# Minibinder design review: HIT domain-containing protein from Paenalcaligenes

Target sequence: MFELHPALQADTFFLGQLELCDVLLNNNSSYLWVILVPRRAEIREIYELSLTDQQQLMMECSHVSEKLARYSTANKMNLAAFGNQVPQLHLHIIARHHVDPAWPQPAWLNLATQPYERQKAQALLQDLRQLLGV

Starting minibinder: LSKEEKKEIKKEGREFFKNKRKDLRETRKQIKEKHKGGGSALEVALDNIDNIFNAAIKSKMAELSKYLDPGEILDAYQ

Here is the predicted structure of the unmutated complex.
């Protein structure tokens, strides 16, 4: 039975669901940072997914990445999977701007986490749900 | 830290702030072009990039505070 890891629930806002993935907004206003979680039980690594699910995962990552890039006018998009602390497979899709705090370094090494203000989070969530079709 | 080391740190900080301000201006211009219709969508997108910039400034000031006092940091910022 698939359940979203508690740490992912605690650290994010739920945007909605694509065919395969739950879509989450990372609660760090320092970056426009979305997380995709395939709804498959006991999956830790991409290679543990069926071939069909691996293909679907990449398609959903590409879809979200393109939408975010165009919306935010990102200089680059980063796609990463790292799970040393939270082993449930989840893919980070991060819009990178020259202005962002860690540019050009990896965003996940940045210590300056800044939660969204409540009203700003709600406005952004509304735009992102419409943008991503969730 | 020596006087020379502090001077170099302050110079690096000043250049960082200058470059971030330039990058913000360029990004805001692109966002305005993307959202020519204006309205709340433009306001949300600009607010988002402004928050990202502010986080970068705050992060850099926290880094500089390990070596410089507040007056020196403020001078580097402006």
């Amino acid at each position: 039975m698939f359940e979203l890891h508690p740490a992912l629930q605690a650290d994010t806002f739920f945007l909605g669901q694509l065919e395969l993935c739950d879509v989450l907004l990372n609660n760090n206003s320092s970056y426009l940072w979305v997380i995709l979680v395939p709804r498959r039980a006991e999956i830790r690594e991409i290679y543990e997914l069926s071939l069909t699910d691996q293909q679907q995962l990449m398609m959903e990552c590409s879809h979200v990445s393109e939408k975010l890039a165009r919306y935010s006018t990102a200089n680059k998009m980063n796609l990463a999977a790292f799970g040393n602390q939270v082993p449930q497979l989840h893919l980070h899709i991060i819009a990178r701007h020259h202005v962002d705090p860690a540019w050009p370094q990896p965003a996940w090494l940045n210590l300056a986490t800044q939660p969204y203000e409540r009203q700003k989070a709600q406005a952004l969530l509304q735009d992102l749900r419409q943008l991503l079709g969730v | 830290l020596s006087k020379e080391e502090k001077k170099e740190i302050k110079k690096e900080g000043r250049e960082f702030f200058k470059n971030k301000r330039k990058d913000l201006r360029e990004t805001r211009k692109q966002i305005k072009e993307k959202h020519k219709g204006g309205g709340s969508a433009l306001e949300v997108a600009l607010d988002n990039i402004d928050n990202i910039f502010n986080a970068a400034i705050k992060s850099k000031m926290a880094e500089l505070s390990k070596y410089l006092d507040p007056g020196e940091i403020l001078d580097a910022y402006q």

Nothing was measured in a laboratory: every structure and outcome here was a computed prediction.

## Step 1. Asp47 to Leu

Asp47, in the binder's second helix, lay against the target's Lys120 and formed a salt bridge with it. With Leu there, the predicted hold on the target was looser than that of the working design, initially the starting sequence.

Leu47 found no steady partner. Binder Lys34 and Ala55 gained hydrogen bonds while other contacts disappeared, and the exchange probably could not make up for the missing charge pair.

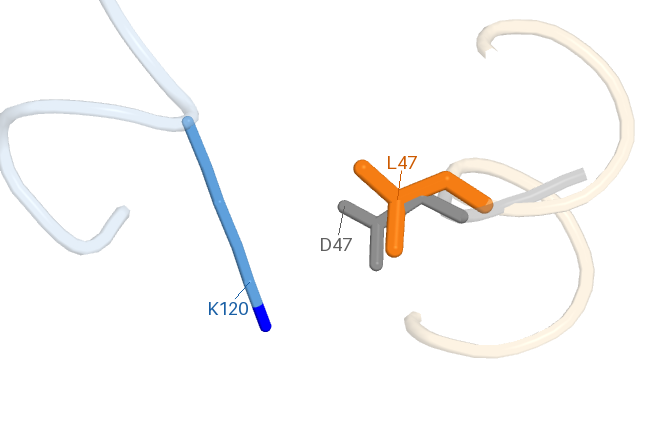
Asp47 to Leu beside target Lys120, with the old side chain in gray, the new one in orange and the target in blue. The close-ups each come from a single predicted structure, whose polar contacts are dashed; the description keeps to bonds found in a majority of the models.

## Step 2. Ile31 to Pro

Ile31, in the binder's first helix, rested on the target's Thr73. The expected effect of replacing it with Pro was a far looser hold.

No reliable bound arrangement emerged. Proline lacks the backbone NH needed for helical hydrogen bonding, so it may have distorted the helix.

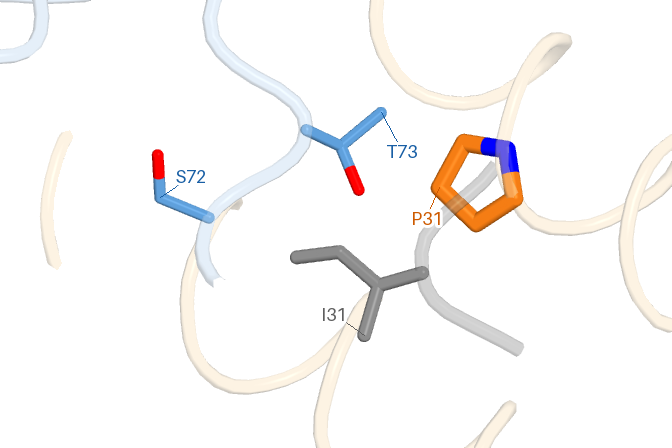
Ile31 to Pro, with target Ser72 and Thr73.

## Step 3. Asp47 to Tyr

The binder's Asp47, the salt-bridge partner of target Lys120, was next replaced with Tyr. The variant looked, as modelled, like a worse binder than the working design.

Tyr47 still touched Lys120, and binder Lys34 and Asn51 gained hydrogen bonds to the target's backbone. Contact with the lysine was apparently no substitute for pairing with its charge.

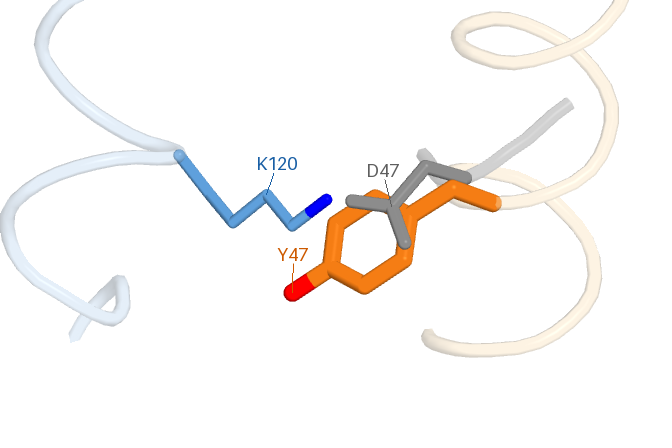
Asp47 to Tyr, with target Lys120.

## Step 4. Ile49 to His

Ile49, in the binder's second helix, sat against the target's loop residues His97 and Val99. The His variant was predicted to bind far more loosely than the working design.

The complex could not be modelled with confidence. A polar imidazole was probably a poor match for a spot that an aliphatic side chain had filled.

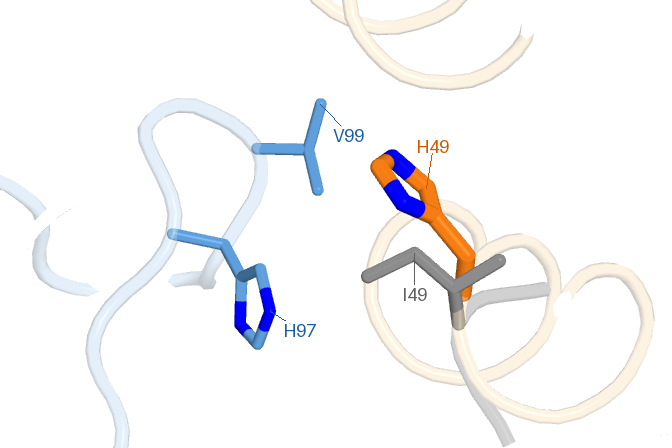
Ile49 to His, with target His97 and Val99.

## Step 5. Ala56 to Val

Ala56, further along the binder's second helix, touched the target's Pro101. Replacing it with Val brought a large loss in predicted affinity.

The binder no longer had a dependable placement. Valine's two extra methyl groups may have crowded a close approach to the loop, and its branching also suits a helix less well.

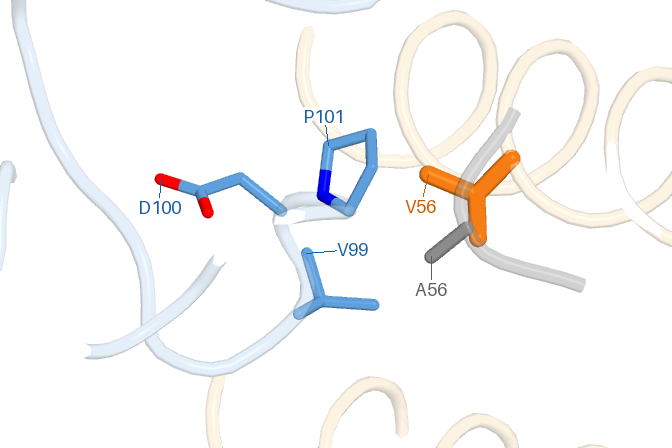
Ala56 to Val, with target Val99, Asp100 and Pro101.

## Step 6. Lys20 to Met

Lys20, in the binder's first helix, hydrogen-bonded to the backbone of target His98 and Asp100 and leaned on Val99. Judged against the working design, the Met variant's predicted hold was looser.

Met20 kept the Val99 contact but lost the hydrogen bonds, and binder Asp23 slipped off target His98. Methionine resembles lysine's greasy stem, so the missing amino group was the likely cause.

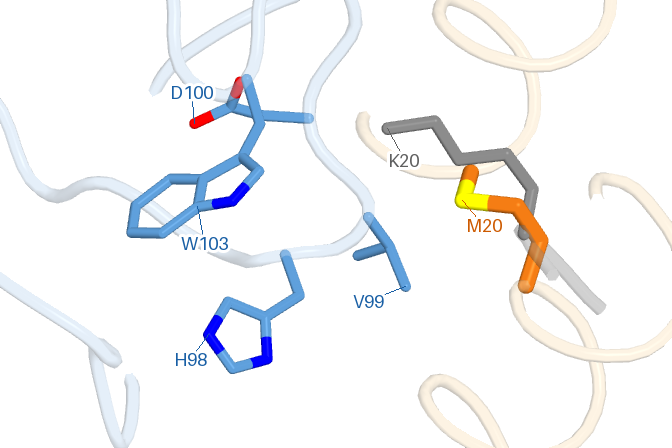
Lys20 to Met, with target His98, Val99, Asp100 and Trp103.

## Step 7. Ile49 to Thr

The binder's Ile49, which met target His97 and Val99, was replaced with Thr. The computed effect was a much looser hold.

No trustworthy complex resulted. Threonine branches like isoleucine but is smaller and carries a hydroxyl, suggesting that this position needed nonpolar bulk as well as shape.

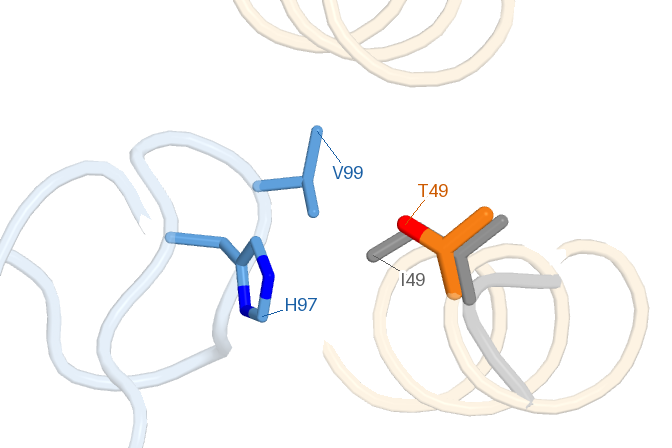
Ile49 to Thr, with target His97 and Val99.

## Step 8. Ser59 to Ala

Ser59, in the binder's second helix, only grazed the target's Pro101, Asn110 and Ala112. The Ala variant looked like neither a better nor a worse binder in the prediction.

Ala59 made no lasting contact, so the serine hydroxyl had probably contributed little. The working design kept Ser59.

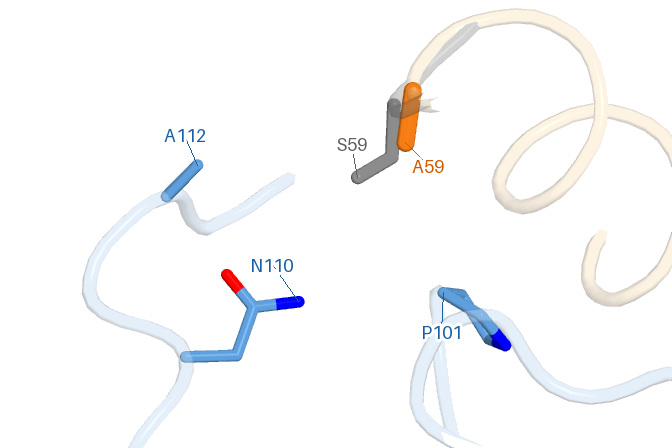
Ser59 to Ala, with target Pro101, Asn110 and Ala112.

## Step 9. Ile31 to Thr and Ile52 to Gln

The binder's Ile31, on target Thr73, became Thr, while its Ile52, nestled among target Ser30, Tyr31, Val99 and Asp100, became Gln. Binding was expected to be far looser than for the working design.

The model gave no convincing bound structure. Both replacements made a hydrophobic contact polar, and either or both could have been responsible.

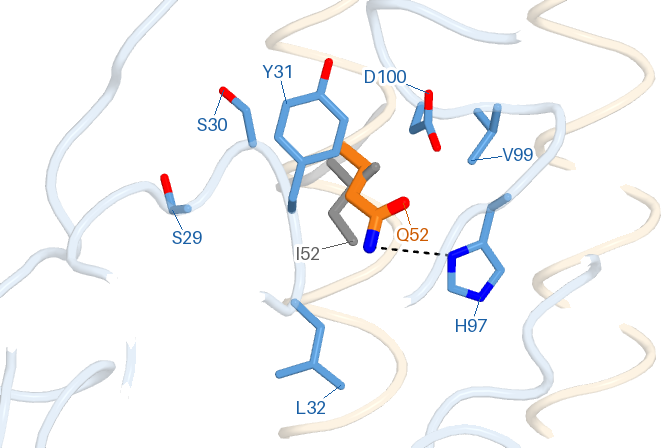
Ile52 to Gln, with target residues including Ser30, Tyr31, Val99 and Asp100.

## Step 10. Lys20 to Glu

The binder's Lys20, hydrogen-bonded to the backbone of target His98 and Asp100, was replaced with Glu. The result was a loss in predicted affinity.

Like Met, Glu20 retained only the contact with target Val99. Neither side chain can donate a hydrogen bond to a backbone carbonyl, which plausibly explained both results.

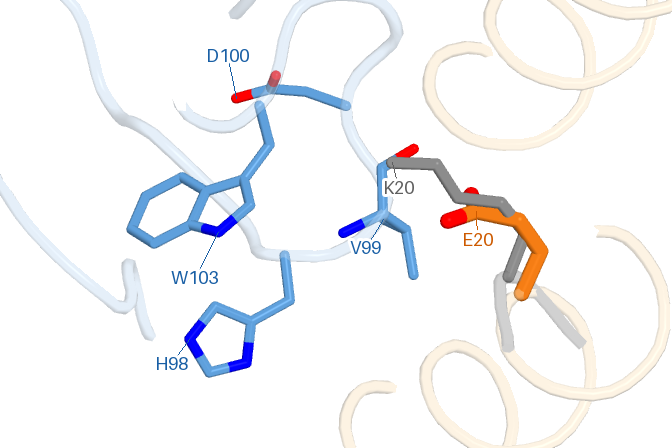
Lys20 to Glu, with target His98, Val99, Asp100 and Trp103.

## Step 11. His35 to Tyr and Ala55 to Gly

His35, in the loop between the binder's helices, rested on target Tyr71 and became Tyr; Ala55, in the second helix, touched target Ser30 and became Gly. Compared with the working design, the modelled hold was looser.

Both new residues merely brushed the target, and binder Gln30 and Lys34 lost touch with target Thr73. The thinner interface may have explained the result, though neither replacement could be singled out.

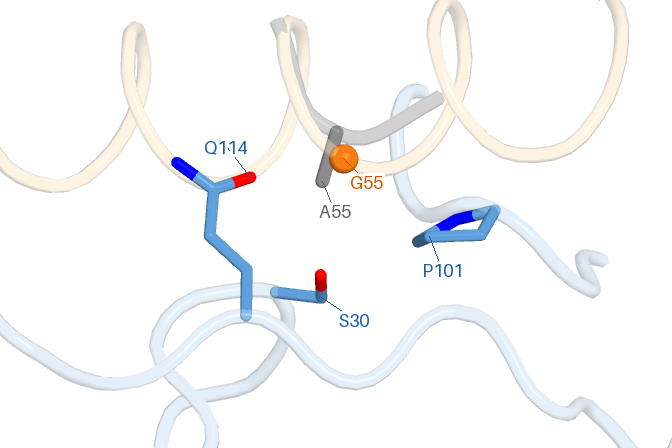
Ala55 to Gly, with target Ser30, Pro101 and Gln114.

## Step 12. Ile49 to Tyr

The binder's Ile49, against target His97 and Val99, was replaced with Tyr. The predicted effect was a looser hold, though less drastically so than with His or Thr.

Tyr49 kept both partners, but target Val99 lost contact with binder Ile52 and met Phe53 instead. The ring seemed to supply enough nonpolar surface to keep the complex together while disturbing its neighbors' fit.

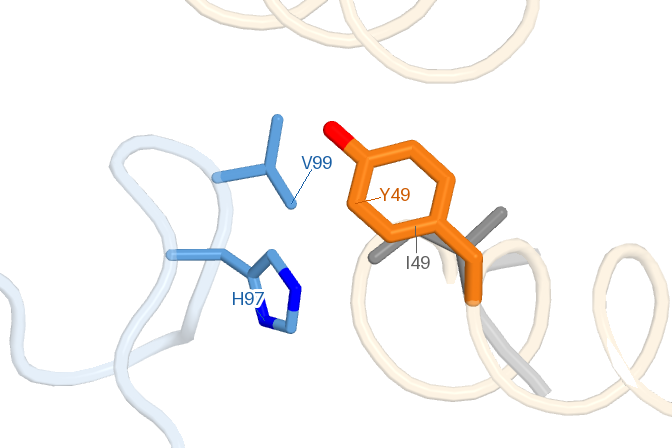
Ile49 to Tyr, with target His97 and Val99.

## Step 13. Gln30 to Arg

Gln30, in the binder's first helix, lay against the target's Thr73. The Arg variant looked, by prediction, like a better binder and became the working design.

Arg30 kept that contact and added a hydrogen bond to the Thr73 backbone, while binder Lys34 settled against target Arg70. Arginine's longer reach and hydrogen-bond donors probably suited the accessible backbone there.

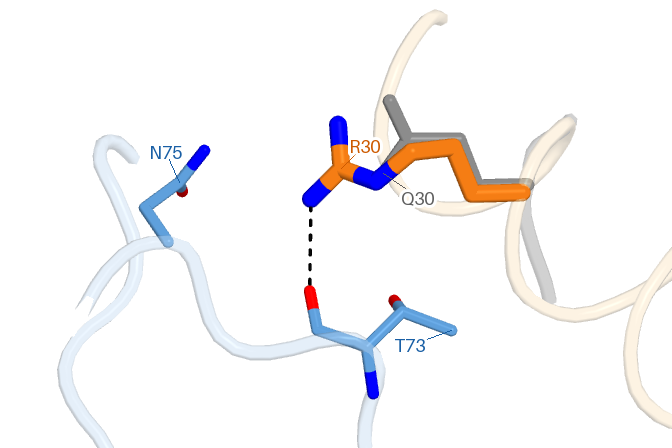
Gln30 to Arg, with target Thr73 and Asn75.

## Step 14. Ala55 to Gly

The binder's Ala55, which touched target Ser30, was replaced with Gly, this time alone. Binding was predicted to be far looser than for the working design, which now carried Arg30.

Gly55 left Ser30 and only skimmed target Pro101 and Gln114. Further away, binder His35 lost a hydrogen bond to the target's Tyr71 backbone, and binder Lys34 traded its packing for a hydrogen bond. Removing the methyl may have let this particular design shift on the target.

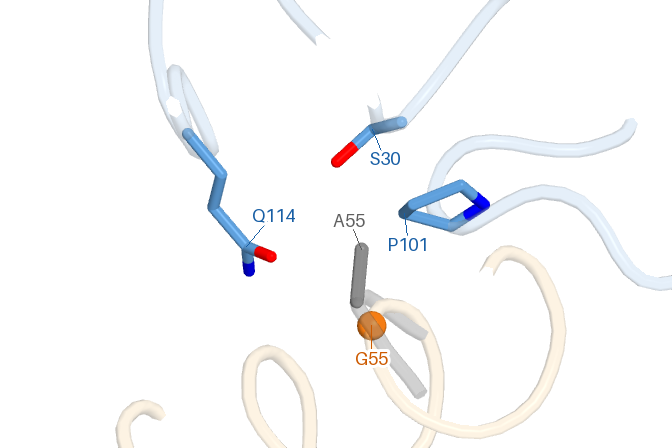
Ala55 to Gly, with target Ser30, Pro101 and Gln114.

## Step 15. Asp47 to Arg

The binder's Asp47, still paired with target Lys120, was replaced with Arg. Predicted affinity fell sharply.

Arg47 had no stable contact, and binder His35 came away from target Tyr71. All three replacements at position 47 removed the salt bridge; this one also put a positive charge near the lysine, which likely added repulsion.

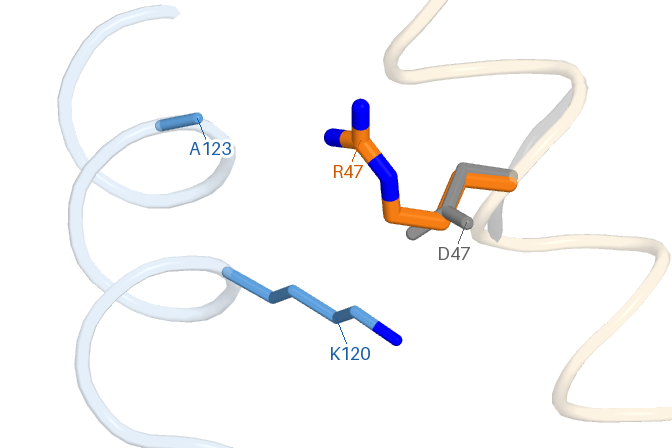
Asp47 to Arg, with target Lys120 and Ala123.

## Step 16. Ile49 to Tyr and Ile52 to Leu

The binder's Ile49, on target His97 and Val99, became Tyr, and its Ile52, on target Ser30, Tyr31, Val99 and Asp100, became Leu. Against the working design, the predicted hold was far looser.

No credible placement was found. Tyr49 alone had preserved one in step 12, hinting that Leu52's different shape added to the damage, although that earlier variant lacked Arg30.

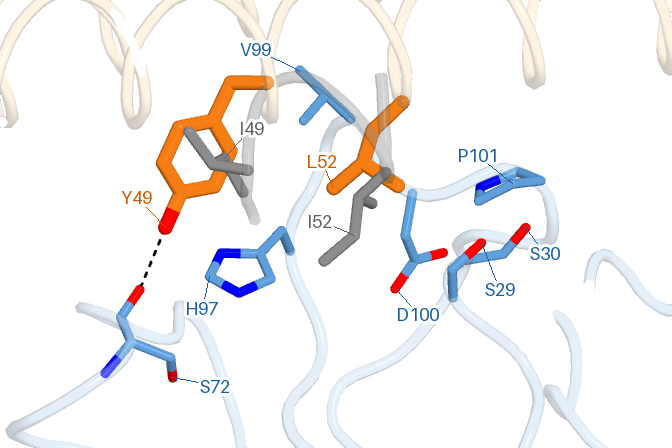
Ile49 to Tyr and Ile52 to Leu, with target residues including Ser30, His97, Val99 and Asp100.

## Step 17. Asn48 to Leu

Asn48, in the binder's second helix, made only glancing contact with the target's Leu32, Tyr116 and Leu124. Replacing it with Leu tightened the computed hold, and Leu48 joined Arg30 in the working design.

Leu48 settled onto target Leu32, although binder Ile49 lost contact with target Val99. A hydrophobic side chain probably matched this largely nonpolar patch better than an amide had.

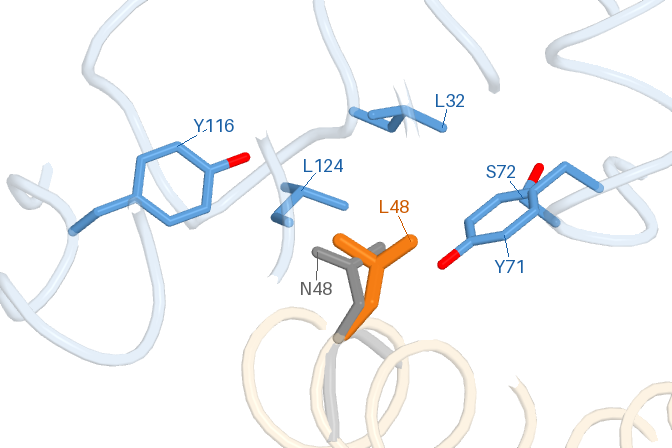
Asn48 to Leu, with target Leu32, Tyr71, Ser72, Tyr116 and Leu124.

## Step 18. Ala41 to Thr and Ala55 to Gly

In the binder's second helix, Ala41, which just reached target Tyr71 and Asp127, became Thr, and Ala55, on target Ser30, became Gly. The variant looked like a better binder in the prediction, and both replacements were kept.

Neither new residue made more than slight contact, so their own interactions did not explain the gain. Elsewhere, binder Leu48 reached target Tyr71, and binder Asn51 met target Ser29 and formed a backbone hydrogen bond with target Gln114, suggesting a small reseating of the helix. Gly55 had accompanied losses twice, so its effect may have depended on Thr41, Leu48 or both.

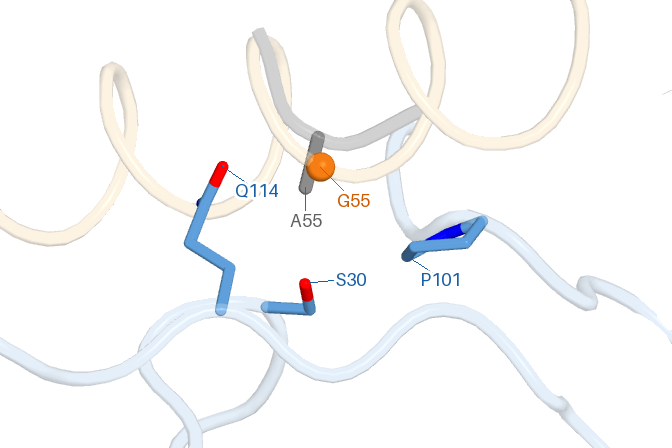
Ala55 to Gly, with target Ser30, Pro101 and Gln114.

## The final design and what the predictions favored

The best design carried Gln30 to Arg, Ala41 to Thr, Asn48 to Leu and Ala55 to Gly. Its interface was modelled with confidence, and its predicted binding was far better than that of the starting design.

Final minibinder: LSKEEKKEIKKEGREFFKNKRKDLRETRKRIKEKHKGGGSTLEVALDLIDNIFNGAIKSKMAELSKYLDPGEILDAYQ

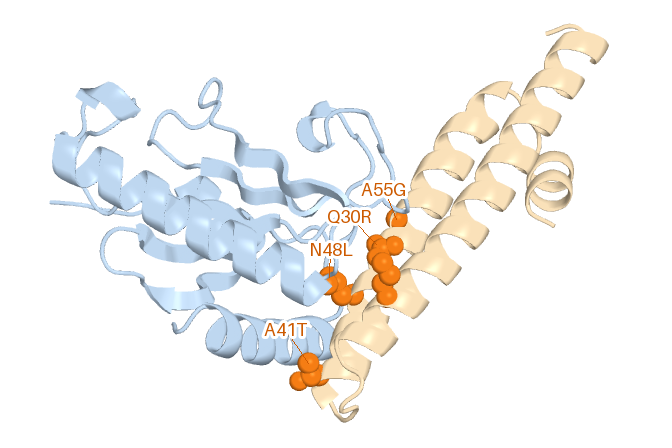
The whole final complex, with the target in pale blue, the binder in pale orange and the side chains that differ from the start as orange spheres.

The predictions favored a hydrophobic face on the binder's second helix: Leu48 against target Leu32 and Tyr71, Ile49 against target His97, and Ile52 between the target's Ser30 and Val99 loops. A small Ala56 suited the approach to target Pro101. Binder Ile52 was only ever replaced alongside another residue, so its requirements were less certain.

Around that face, they favored specific polar partners. The target's Lys120 called for an acid at binder position 47. The target's backbone called for long hydrogen-bond donors, with binder Lys20 reaching His98 and Asp100 and binder Arg30 reaching Thr73.

The predictions argued against a neutral or positive residue at binder position 47, loss of the donor at 20, proline at 31, smaller, polar or aromatic substitutes at 49, and added bulk at 56. Position 59 tolerated Ala. Gly55 was favored only in the company of Thr41 and Leu48, and gave no grounds for using it alone.